The target is a putative gamma-glutamylcyclotransferase.

Target sequence: MEQLFSYGTLRSKEVQMRLFNKTLTSTPDQLLGYKLKSLKIEEEFGMADYVVVVPSDNHEDTIHGVVFNVTTEDLAKVDLFESNAYRRVSVKLNSGITAWVYMES

Starting minibinder: HMTPAEREGKRERIKKDIRRLKKRVSDQLEKVEASGMDDEAVREFIEELEELRRKIERLLERVSNKEIDLDAAVKELRQLYQELKPLLVLPT

The two are predicted to dock like this:
Amino acid sequence: MEQLFSYGTLRSKEVQMRLFNKTLTSTPDQLLGYKLKSLKIEEEFGMADYVVVVPSDNHEDTIHGVVFNVTTEDLAKVDLFESNAYRRVSVKLNSGITAWVYMES
Amino acid sequence: HMTPAEREGKRERIKKDIRRLKKRVSDQLEKVEASGMDDEAVREFIEELEELRRKIERLLERVSNKEIDLDAAVKELRQLYQELKPLLVLPT
């Protein structure tokens, strides 16, 4: 089993049903010392706004999300549906749990 | 009020953005197809990405052949980005 921290679309039961044909159990948690940053791809006409988690200079910055317990197979499927702009990184959450989070590739 | 040179410059910039979107969709397709996964969700994802790529290719052709107004092309390009977004699982 793997731990995956999500603050995005994976929290949707509809998305979970599409990807896994099941819903997932989640537990609230927090990522301390990180903030959301908008990645502006320099495309003049196509507004391709990506949001990524980055370390913050303000240690009080917090991202609120949930932790999923997922199988290795489920995690591999999330990787396939994730944009190529992201990669998985292992982090320690406020609860003390080590989990995967998607960050800028 | 745009000069012919300015209009052609804008056309090339629009085409550049269309090609970038096409590359993103193609790279995603390559990744998914290389995985070897063959469940229903993955097959539907591939089909939706392939349809989107066809729409992108059609838009690029119409812009290149001067068959569409440039402001309309920008609007269509923005719509294609909005069609891609819900197909992906995003951190946000």

All structures and binding outcomes here are computed predictions that experiments would have to confirm.

The first step is Y81Q+T92S. Binder Y81, in helix 3, hydrogen-bonds to target E43 and rests against G46 and A48, while T92, at the end of the C-terminal tail, meets target V51. The pair scores above the start and becomes the working design. Q81 keeps the E43 bond and adds one to the target's M47 backbone, and S92 brushes target Y7, G8 and T9. A flexible amide may suit this loop, though neither mutation is tested alone.

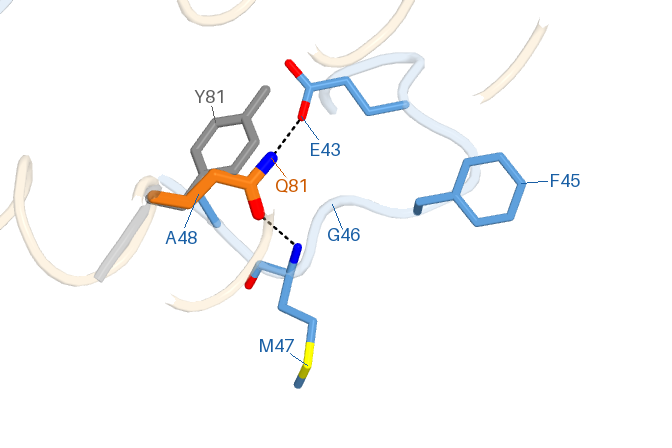
Y81Q near target E43, G46 and M47, with the old side chain gray, the new one orange and target residues blue. The close-ups each come from a single predicted structure, whose polar contacts are dashed; the description keeps to bonds found in a majority of the models.

Next comes K31E+V32I+L90Q. In helix 1, binder K31 hydrogen-bonds to target N84 and the D79 and E82 backbones, and V32 touches target L80. The tail's L90 bonds through its backbone to target T9 and lies against Y50 and Y86. This scores far below the working design, with no reliable binding mode predicted. Glutamate cannot donate lysine's hydrogen bonds, which is one plausible cause.

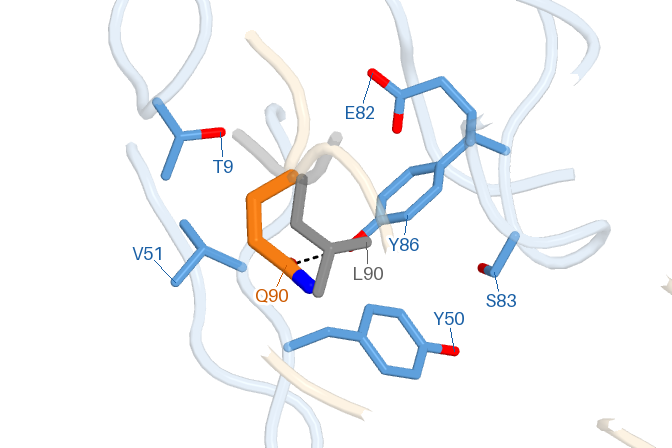
L90Q beside target T9, Y50 and Y86.

K10V+L90V changes binder K10, which leans on target F45, along with that same tail leucine. The result is far below the working design, and the model cannot place it confidently. Valine's branching may disfavor both the helix and the tail's bound shape.

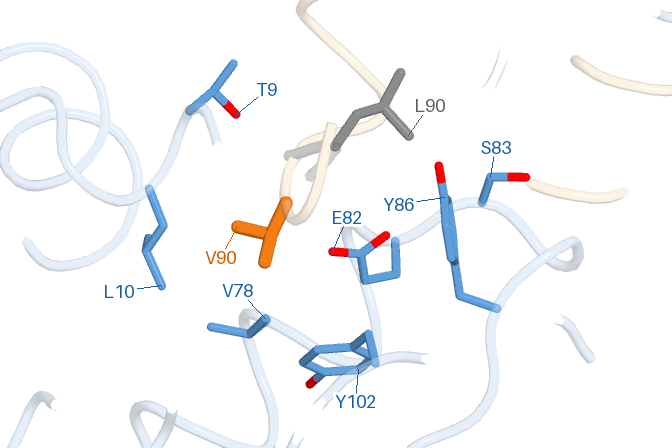
L90V near target T9, E82 and Y86.

In D27M+S35Y+V42I+L84H, binder S35 sits against target L80. The other three only graze the target: D27 at N84, V42 at K77, L80 and F81, and L84 at Y50. The variant lands far below the working design. Y35 reaches target A76, but binder M37 loses A76 and K77, and binder D39 sits near the like-charged target E73. The tyrosine may be crowding this edge.

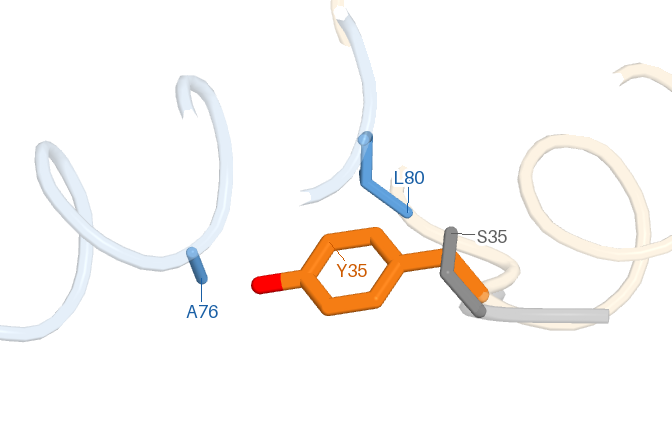
S35Y with target A76 and L80.

A41S+E48K alters helix 2, where binder A41 touches target L19 and E48 forms a salt bridge with target R18. It scores far below the working design and yields no dependable complex. Lysine facing arginine would likely turn attraction into repulsion, and serine is a poorer partner for leucine.

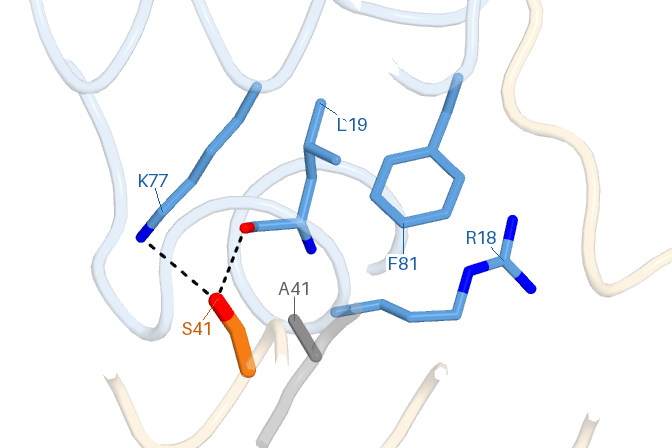
A41S near target R18 and L19.

Q81F+L87V+L90A replaces binder Q81, bonded to target E43 and M47; L87, whose backbone bonds to target R18; and L90, lying against target Y50 and Y86. The score falls far below the working design's. F81 on the binder touches only target A48, V87 has no lasting contact, and A90 retains just a backbone bond to target T9. The combined loss of polar anchors probably matters.

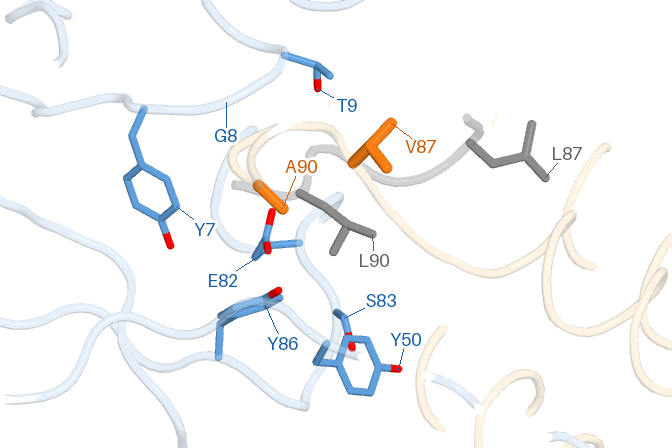
L90A and L87V near target T9, Y50 and Y86.

The following step is R24H+K31L+V89S. Binder R24 pairs with target E43, K31 bonds around target D79, E82 and N84, and V89 nestles among target L10, L19 and F81. Far below the working design is where this scores, without a trustworthy pose. Each replacement likely forfeits something: a charge pair, hydrogen bonds or hydrophobic burial.

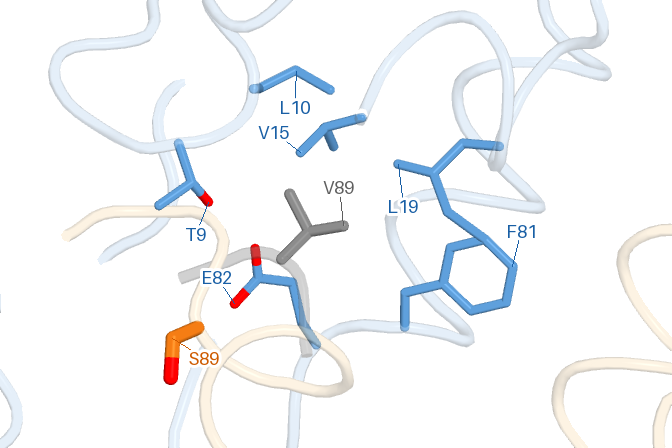
V89S among target L10, L19 and F81.

K10L+L90G+P91G involves binder K10 on target F45, L90 on target T9, Y50 and Y86, and P91 on target Y7 and Y86. It scores above the working design, and all three mutations carry forward. The new leucine still meets target F45, and G90 keeps its T9 bonds. G91 bonds through its backbone to target Y7, G8 and E82, while binder V89 and S92 gain backbone bonds to target S83 and S6, respectively. Glycine's flexibility, and the NH that proline lacks, may let the tail fit more closely.

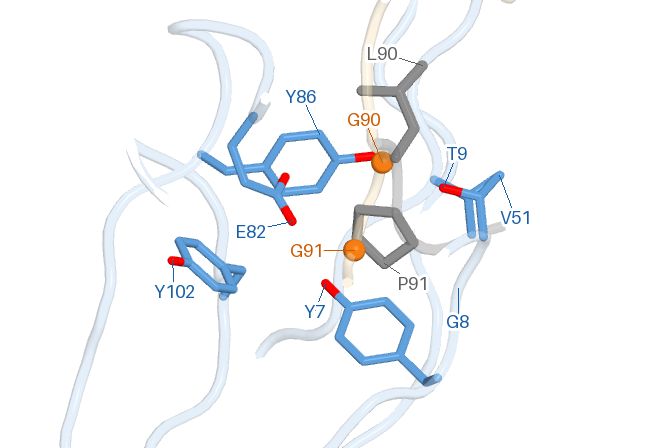
P91G and L90G along target Y7, G8, T9 and E82.

With R13F+K31R+V42E+Q81Y, binder R13 starts out salt-bridged to target E44, K31 holds its hydrogen bonds, V42 skims target K77 and F81, and Q81 touches target G46. The set scores far below the working design, and its placement is uncertain. Losing the salt bridge could hurt, and arginine may not reproduce lysine's geometry.

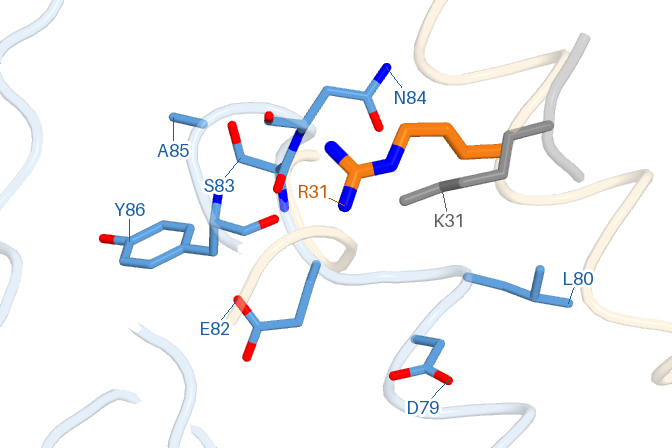
K31R, overlaid on the earlier design's pose, near target D79, E82 and N84.

Then comes E48D+Q81F+G90P+S92T. Binder E48 pairs with target R18, Q81 touches target G46, and G90 bonds to target T9. S92 bonds to target S6 and E82 and contacts L10 and Y102. This variant comes in below the working design. D48 loses the salt bridge, perhaps being too short, and binder F81 rests on target E43 and G46. P90 meets target Y50 and Y86 but loses the T9 bonds, and T92 shifts toward target Y7 and G8, suggesting a disturbed tail fit.

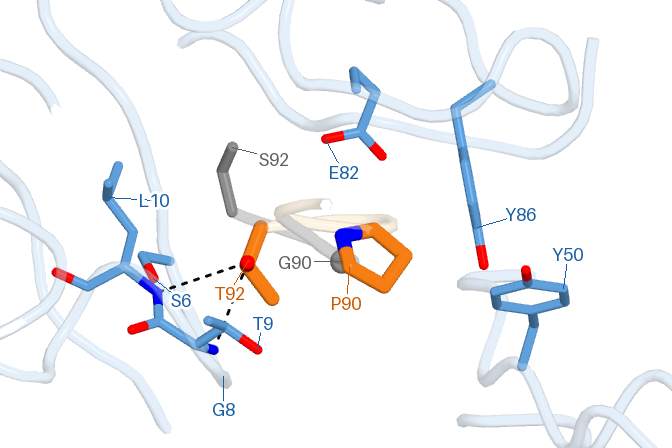
S92T and G90P near target G8, T9, Y50 and Y86.

K31W+A41F+L88H+S92Y swaps the binder's hydrogen-bonding K31, A41 beside target L19, L88 beside target S83, and S92 beside target L10 and Y102. It scores far below the working design, with no convincing docked structure. Rings replacing small residues at 41 and 92 may simply lack room.

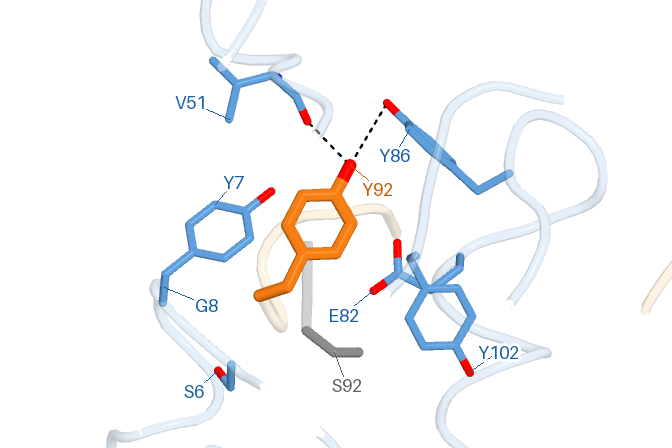
S92Y near target S6, E82 and Y102.

L87Q+L88P sits where the tail begins, with binder L87's backbone bonded to target R18 and L88 against target S83. The pair drops far below the working design. Both new residues make only glancing contacts, the backbone bonds to target R18 disappear, and binder V89 loses its bond to target F81. Proline may redirect the tail.

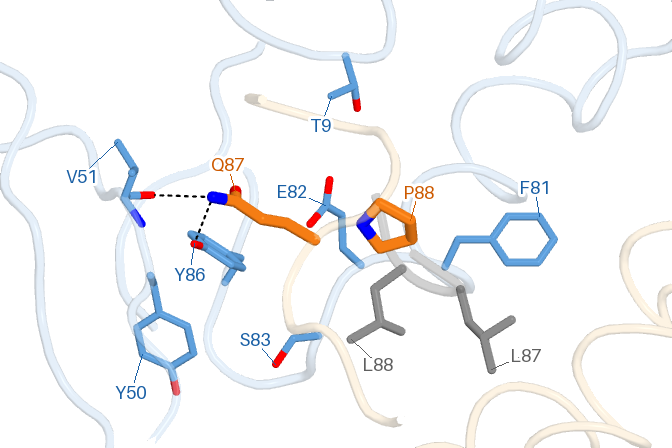
L88P and L87Q near target T9, F81 and E82.

In I14L+D27A+S35A+S92A, binder I14 contacts target F45, D27 grazes target N84, S35 meets target L80, and S92 sits by target S6, L10, E82 and Y102. The combination scores above the working design and replaces it. The helix 1 residues keep their partners. A92 gives up the serine's side-chain bond to target E82 but fits against L4, S6, L10 and Y102, adding a backbone bond to L10. A methyl may suit this largely nonpolar pocket, and better helix formers elsewhere could also contribute.

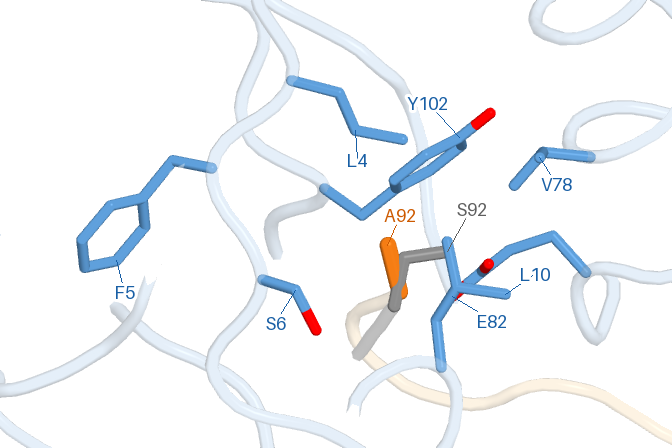
S92A among target L4, S6, L10 and Y102.

L10F+R20T+D39N+F45L changes binder L10 on target F45, R20 bonded to the target's E42 backbone, D39 paired with target K77, and binder F45 on target F81. Its score is below the working design's. Both hydrophobic replacements keep their partners, but T20 merely touches target E43 and N39 loses the salt bridge. Those polar losses are the likelier explanation.

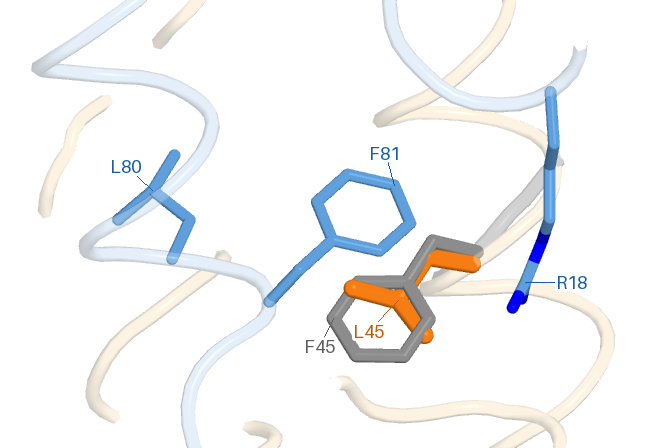
Binder F45L near target L80 and F81.

D17H+Q28R+A92I replaces binder D17, bonded to the target's E44 and F45 backbones; Q28, bonded to its L80 and E82 backbones; and the pocketed A92. This scores far below the working design and has no credible predicted arrangement. Isoleucine may overfill the pocket, though disrupting either helix contact could matter too.

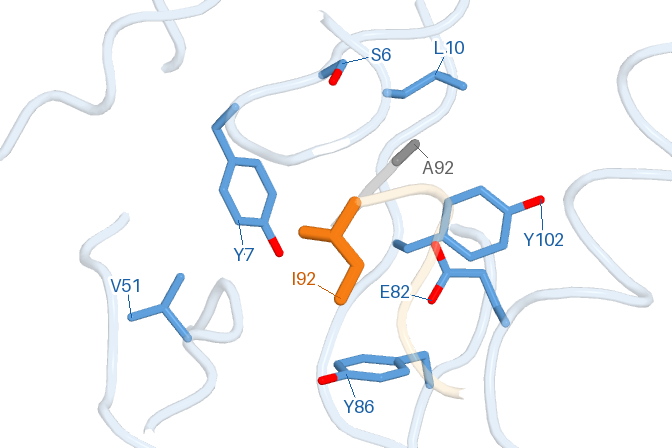
A92I near target S6, L10 and Y102.

G90L+G91P restores the original residues where the binder's glycines bond to target T9, Y7, G8 and E82. It scores below the working design. L90 keeps the T9 bonds, but P91 retains only the bond to G8, binder V89 loses its bond to target S83, and A92 loses target L4. This supports the glycine pair's value without separating the two.

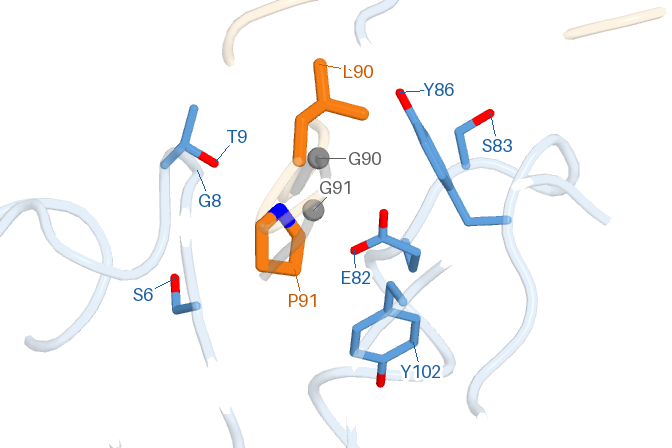
G91P and G90L near target G8, T9, E82 and Y102.

The best design carries K10L+I14L+D27A+S35A+Y81Q+L90G+P91G+T92A. It scores far above the start, with a confidently predicted interface.

Final sequence: HMTPAEREGLRERLKKDIRRLKKRVSAQLEKVEAAGMDDEAVREFIEELEELRRKIERLLERVSNKEIDLDAAVKELRQLQQELKPLLVGGA

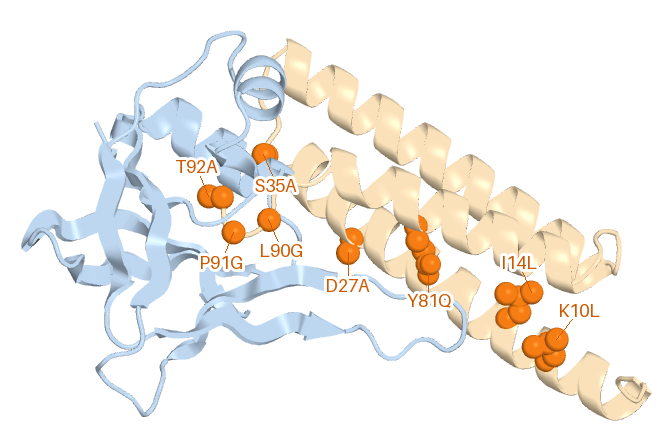
The final complex, with the target pale blue, the binder pale orange and side chains differing from the start as orange spheres.

For this target, the predictions favor a slim tail that binds through its backbone: binder V89 against target L19 and F81, glycines at 90 and 91 along target Y7 to T9, and alanine at 92 beside target L4, L10 and Y102. They favor hydrophobic binder residues at 10, 14 and 74 around target F45, and at 32, 37 and 45 against target L80 and F81, with small ones at 35 and 41.

The preferred design also keeps salt bridges from binder R13, R24, D39 and E48 to target E44, E43, K77 and R18, respectively, plus hydrogen bonds from binder D17, R20, Q28, K31 and Q81. Every variant replacing K31 fares far worse, although always alongside other mutations. With that same caveat, the predictions argue against proline at binder 88, 90 or 91, bulk at 35, 41 or 92, and removing or reversing the paired charges.